A minibinder against a bacterial DUF3783 domain-containing protein

The surface that this binder covers on a bacterial DUF3783 domain-containing protein runs from a nonpolar stretch near the N-terminus, across a helix and a short strand, to a C-terminal helix rich in glutamate. The binder is a three-helix protein of 72 residues.

Target sequence: MSDSEFQPIGTGDERMFGPRAFVVSGFEASEQALFLRVLQDAGVGEVPVCFAGHEESQQQLGVLAASPQPAPRPSALARAVVLSGATEAELHRVMSAYRTRGLPRPLWATLTQTSADWTLAELLEELAAERAAIEGA

Starting binder: EAVYEYFLRKFERLAEELGSEEAWRAFLEFLLYAHRLRDYFRRNPDRDDDEVRVYFRNYFDRILEPFGLPRR

Here is the predicted structure of the unmutated complex.
Amino acid sequence: MSDSEFQPIGTGDERMFGPRAFVVSGFEASEQALFLRVLQDAGVGEVPVCFAGHEESQQQLGVLAASPQPAPRPSALARAVVLSGATEAELHRVMSAYRTRGLPRPLWATLTQTSADWTLAELLEELAAERAAIEGA
Amino acid sequence: EAVYEYFLRKFERLAEELGSEEAWRAFLEFLLYAHRLRDYFRRNPDRDDDEVRVYFRNYFDRILEPFGLPRR
Repeated sequence: MSDSEFQPIGTGDERMFGPRAFVVSGFEASEQALFLRVLQDAGVGEVPVCFAGHEESQQQLGVLAASPQPAPRPSALARAVVLSGATEAELHRVMSAYRTRGLPRPLWATLTQTSADWTLAELLEELAAERAAIEGA
Repeated sequence: EAVYEYFLRKFERLAEELGSEEAWRAFLEFLLYAHRLRDYFRRNPDRDDDEVRVYFRNYFDRILEPFGLPRR
């Protein structure tokens, strides 16, 4: 307890910015069912999920997180998972559980006060550019 | 390593564009965060580069909130 001076995202159990939700893109319908099982495995299966399509990509992330859309929708959007209102422990559990399911790597992000004002499309472009720059060509 | 370099370089460029002493002080805080994050992941080896990226982006957004500027 006393030996943890640094918390990379708050104090471990403290919730990050945003309403409790997942904003998700780039999953085929069958993959969406697998993703929901990932959330159950991680202990957050009750958290609402917005499966975003092209129409949703033009909306602000804060709006999507506040009004999750349960209906699955195929899209050509980049594969991404945005966590809203999660704790660090929840973030780690979700990412760990995802790796065991054999799905392609998504772009990961947490919702912040800054990104809540962005459209999903803007965030996806930024995250894709990040991955490209970090992983090199 | 590449994640650290990416975010440090990105923040440095932003501080150059803003040009304020306040922006440069925020960059120094970001540099301190990067050093502390390396130590954190050394102590938590089951976490991967995707998690490092998420942590950096979260902090990058939070530390820039007082400036109220969109990124380019």

All structures here are predicted, and every outcome is computed from them rather than measured. Each step mutates the parent, the best design so far, and is compared with it.

The first step is E51Y in binder helix 3, where the glutamate hydrogen-bonds to target H92 and touches M95. The variant ranks worse. Tyrosine lies against target L91, H92 and M95, but its wider contact probably fails to repay the lost hydrogen bond.

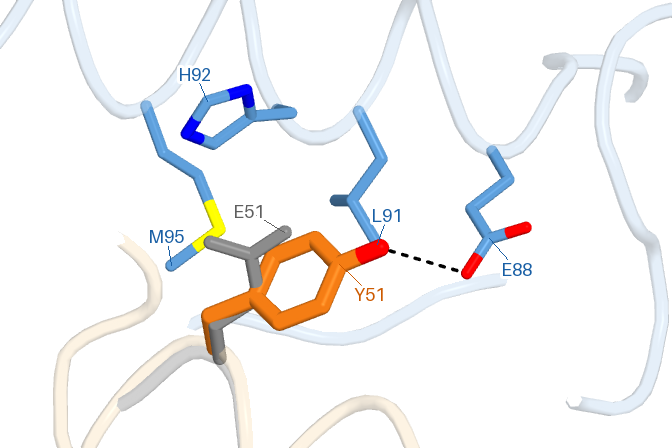
E51Y with target E88, L91, H92 and M95, showing the old side chain in gray, the new in orange and the target in blue. The close-ups each come from a single predicted structure, whose polar contacts are dashed; the text goes by what most predictions agree on, which may be fewer bonds.

R71M changes a loop arginine that only brushes target T114 and W118. The predicted effect is neutral. Methionine merely grazes W118, suggesting that neither side chain contributes much, and the parent stays.

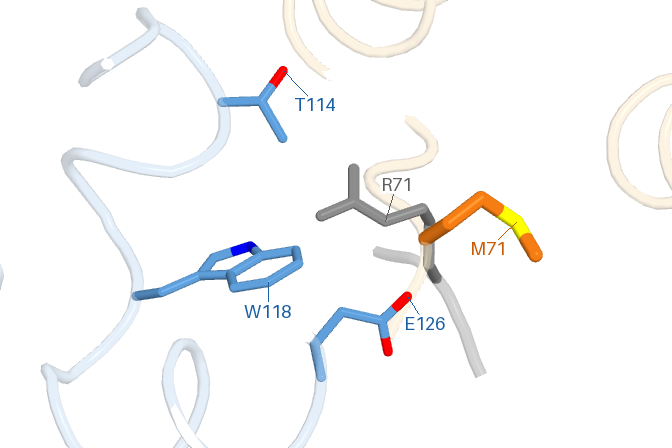
R71M with target T114, W118 and E126.

D50G and Y55L come together in helix 3. The aspartate forms salt bridges with target R105 and R131 and touches W108; the tyrosine contacts target P8, I9 and L91 and hydrogen-bonds to E88. The pair is predicted to bind worse. Glycine loses both bridges, and leucine reaches only E88 and L91, with no hydrogen bond. Either loss could be responsible.

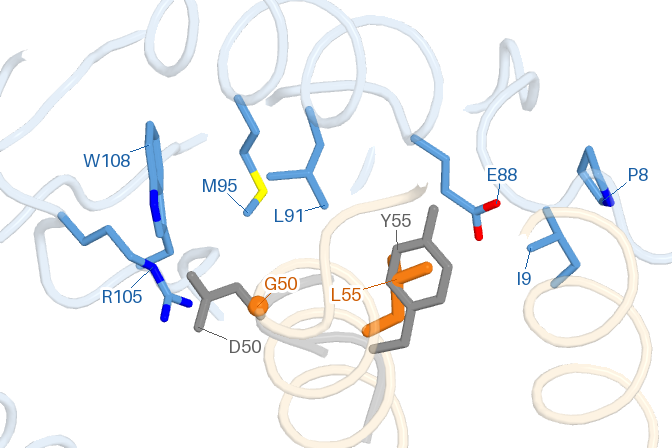
D50G and Y55L with target P8, E88, L91, R105 and W108.

In helix 2, Y33R replaces a ring that rests on target F6 and P8 and hydrogen-bonds to the P8 backbone. The predicted effect is negative. Arginine finds no lasting contact, and its charge probably suits this nonpolar patch poorly.

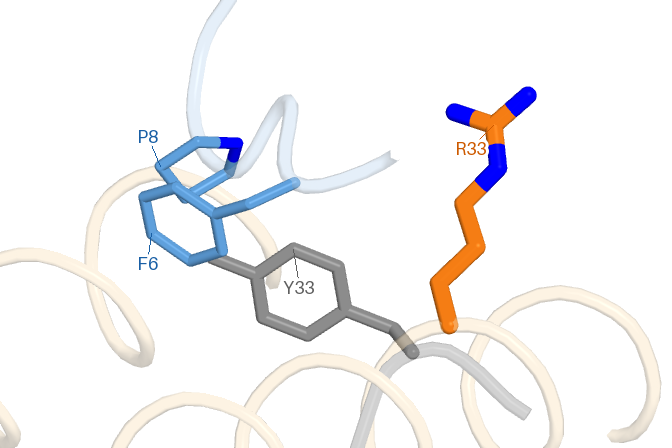
Y33R with target F6 and P8.

D50L puts a nonpolar side chain in place of the aspartate paired with target R105 and R131. It is predicted to destabilize the complex. Leucine touches R105 but cannot form salt bridges, which suggests that the negative charge matters here.

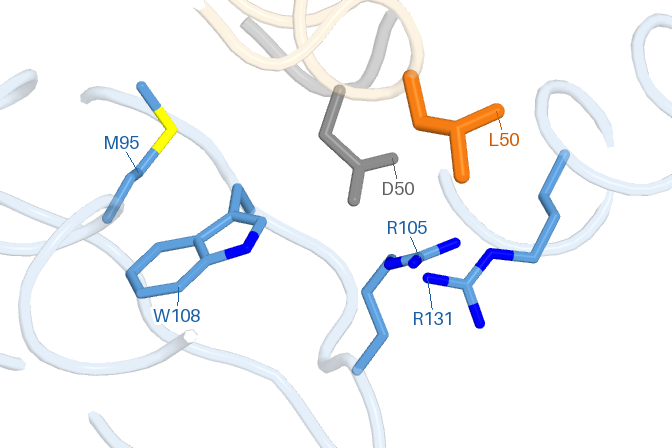
D50L with target M95, R105, W108 and R131.

D50M changes that aspartate again, alongside V54H, whose valine sits against target L91 and W108. This design ranks far worse. No reliable pose emerges, so its contacts are unknown. Losing the salt bridges while pushing a larger, polar ring into a hydrophobic site is one plausible cause.

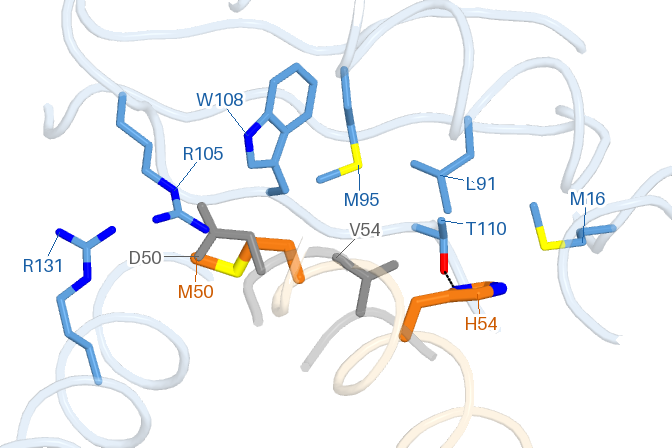
D50M and V54H with target L91, R105, W108 and R131.

The next step combines R47N and D61P. The loop arginine pairs with target E88 and leans on H92, while the helix 3 aspartate hydrogen-bonds to target T112 and T114. The predicted effect is strongly negative. Asparagine hydrogen-bonds to H92 but gives up the salt bridge, and proline scarcely reaches the threonines. Proline may also distort the helix, though the two effects cannot be separated.

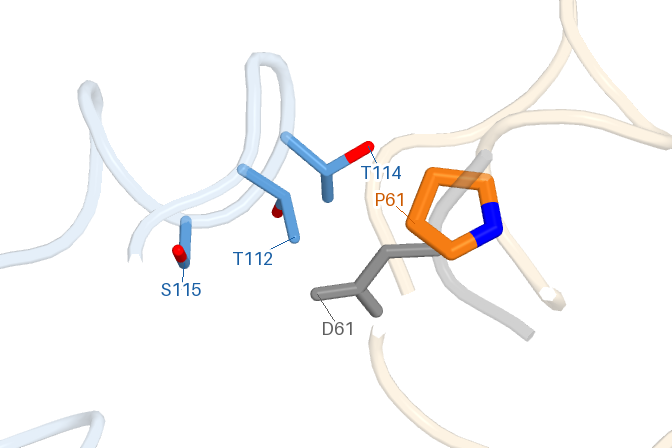
D61P with target T112, T114 and S115.

L37W enlarges a helix 2 leucine lying on target F6 and P8. The variant is predicted to bind worse. Tryptophan meets target I9 instead, and binder Y33 and R36 lose contacts with this stretch, so the ring is probably too bulky.

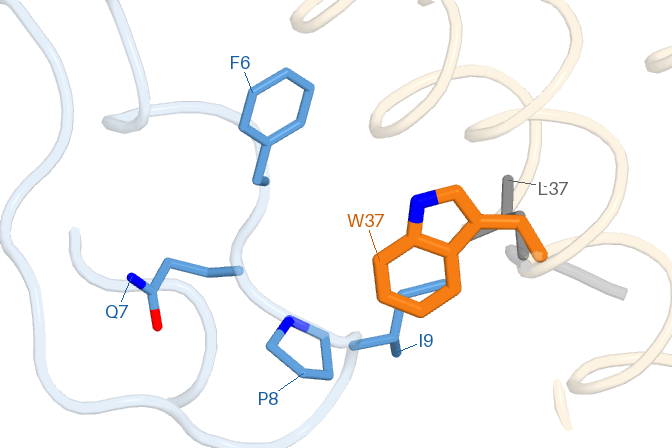
L37W with target F6, Q7, P8 and I9.

Y55E and R57F alter helix 3, replacing the tyrosine bonded to target E88 and an arginine paired with target E126 and E130. Together they are predicted to destabilize the complex greatly. The new glutamate sits near the like-charged E88, while phenylalanine touches target L127 and E130 without salt bridges. Repulsion and lost charge pairing may both contribute.

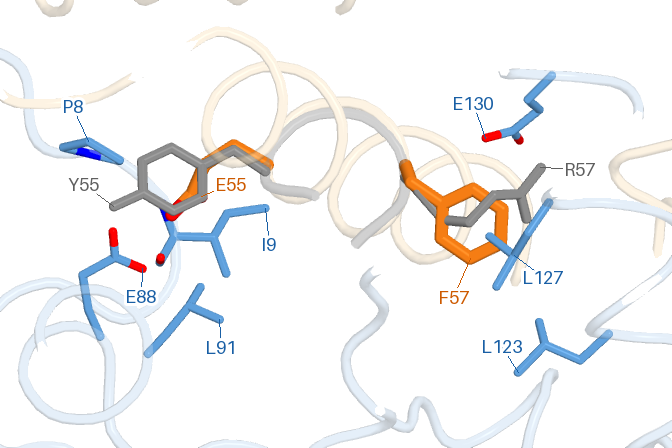
Y55E and R57F with target P8, E88, L127 and E130.

L37M returns to the leucine on target F6 and P8. The ranking is essentially unchanged, and the parent stays. Methionine keeps both contacts, presumably because it is flexible, nonpolar and close to leucine in size.

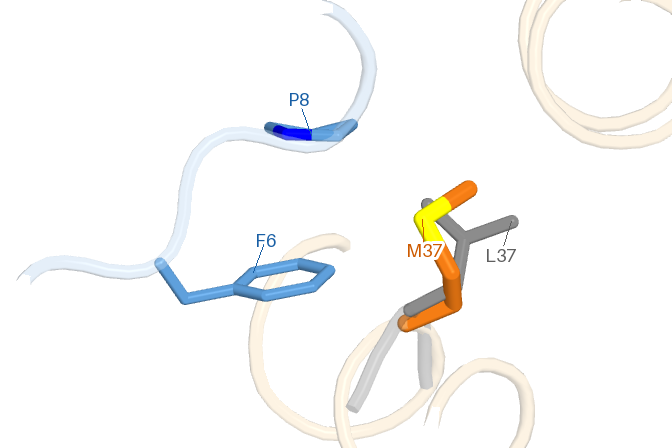
L37M with target F6 and P8.

R47E reverses the charge of the loop residue that meets target E88 and H92. It ranks worse. Glutamate only skims H92 and cannot pair with E88, the likely source of the penalty.

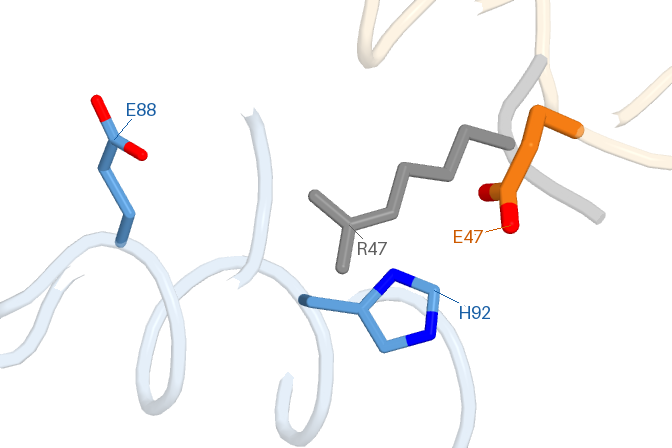
R47E with target E88 and H92.

V3I extends a helix 1 valine touching target I134, while D61Y replaces the aspartate bonded to target T112 and T114. The pair is predicted to stabilize the complex and becomes the parent. Isoleucine stays on I134, and tyrosine trades the hydrogen bonds for packing against target T112, S115 and W118. Binder R57 also gains a hydrogen bond to the target W108 backbone. Aromatic packing may explain the gain, but neither mutation is tested alone.

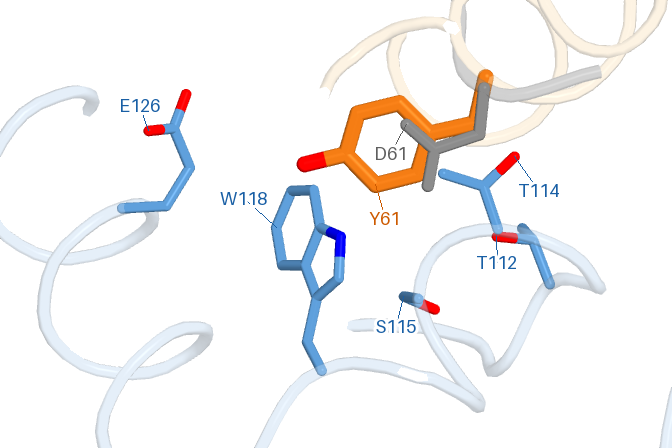
D61Y with target T112, T114, S115 and W118.

R36E and D48S change a helix 2 arginine paired with target D3 and a loop aspartate paired with target R99. Predicted binding is far worse. Glutamate retains the arginine's contact with target F6 and serine hardly reaches R99, so both salt bridges disappear, which probably accounts for the drop.

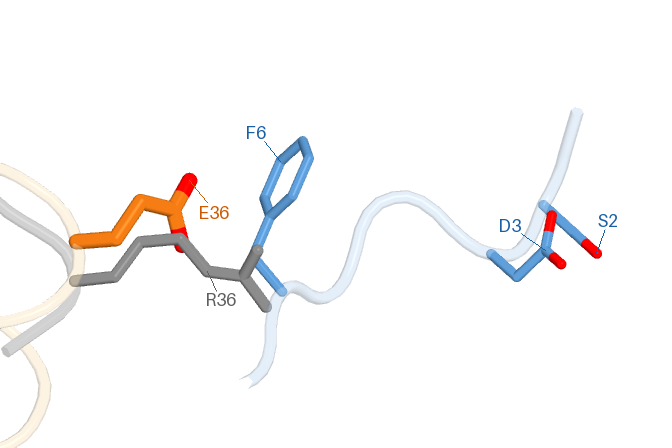
R36E with target S2, D3 and F6.

L37F places a ring at the contact with target F6 and P8, while R57H shortens the arginine that now engages target W108, L127 and E130. The predicted effect is negative. Phenylalanine keeps the leucine's partners, whereas histidine holds only E130, with a hydrogen bond replacing the salt bridge. The contacts point toward R57H, though the ring may also carry a cost.

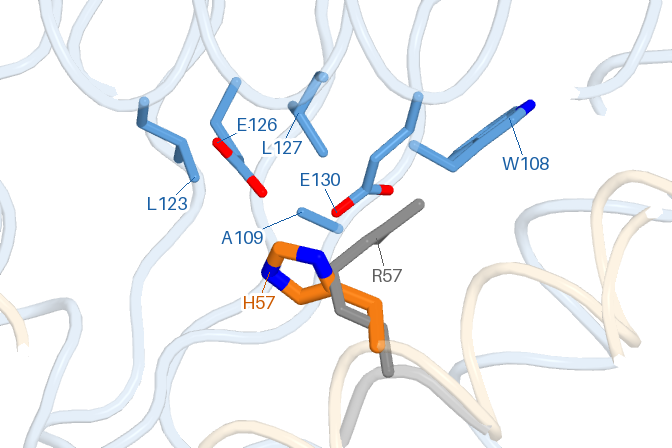
R57H with target W108, E126, L127 and E130.

R47I puts a branched hydrocarbon where arginine meets target E88 and H92. The design ranks far worse. Isoleucine makes no persistent target contact. All three replacements at this position lose the E88 salt bridge, supporting its importance, although that does not explain why isoleucine costs so much.

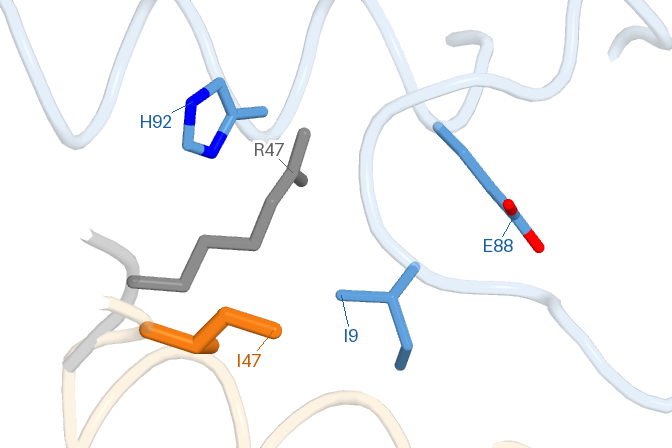
R47I with target I9, E88 and H92.

A2P changes an alanine at the start of helix 1 that only brushes target I134. The variant is predicted to bind far better and becomes the parent. Proline touches I134 just as lightly, and a contact gained between binder N58 and target I9 hardly explains so large an effect. Proline is well tolerated in a helix's first turn and might steady this end.

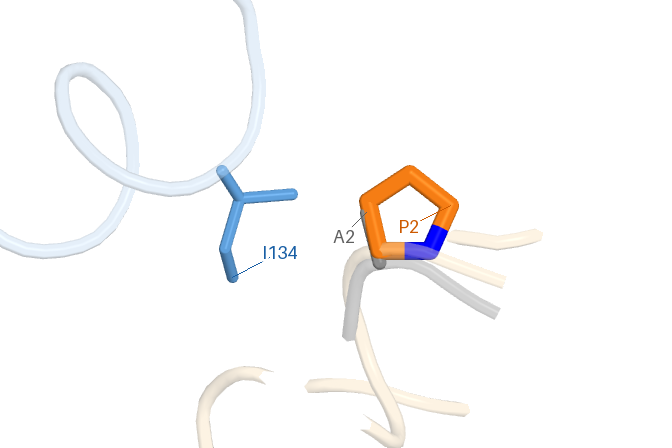
A2P with target I134.

L18A trims a helix 1 leucine that has no stable contact with the target. The predicted effect is strongly negative. Alanine makes no contact either, but binder Y40 and R43 lose hydrogen bonds to the target. The cause is presumably indirect, perhaps looser packing within the binder.

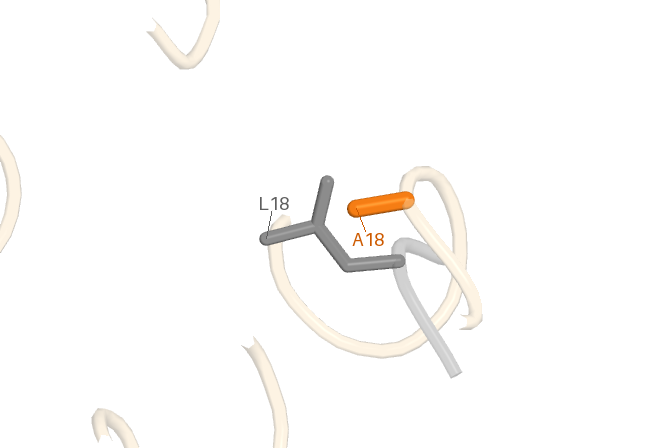
L18A, with no target residue near enough to draw.

R25Q alters a helix 2 residue off the interface, and N58M replaces a helix 3 asparagine that touches target I9 and hydrogen-bonds to T110. The pair ranks worse. Glutamine remains out of contact, while methionine leaves both partners for target M16. The lost hydrogen bond is a plausible cause, though R25Q could act indirectly.

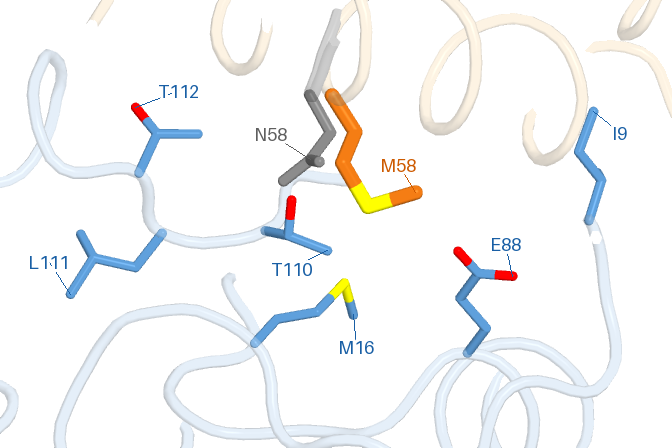
N58M with target I9, M16 and T110.

The best design carries A2P, V3I and D61Y and ranks far better than the start, with a confidently predicted interface.

Final binder: EPIYEYFLRKFERLAEELGSEEAWRAFLEFLLYAHRLRDYFRRNPDRDDDEVRVYFRNYFYRILEPFGLPRR

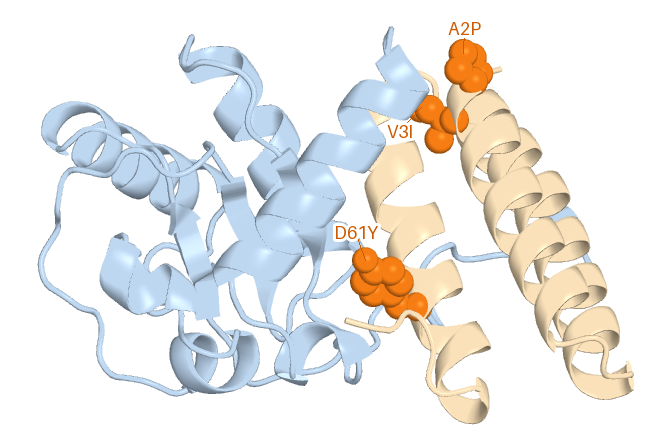
The final complex, with the target in pale blue, the binder in pale orange and the mutated side chains as orange spheres.

For this target, the predictions favor close nonpolar packing supported by matched charges. Binder Y33 and a medium-sized nonpolar residue at position 37, leucine or methionine, cover target F6 and P8. Binder R47 pairs with target E88, binder D50 pairs with target R105, and binder E51 hydrogen-bonds to target H92. With less certainty, the double mutations support keeping the binder's small V54, aromatic Y55, polar N58 and charged R36, D48 and R57. Isoleucine at position 3 with tyrosine at 61 is favored, as are P2 and L18, which have little or no target contact. The changes to avoid are stripping or reversing paired charges, putting tryptophan at 37, trimming L18 and, more tentatively, placing an acid beside target E88 or a proline within helix 3.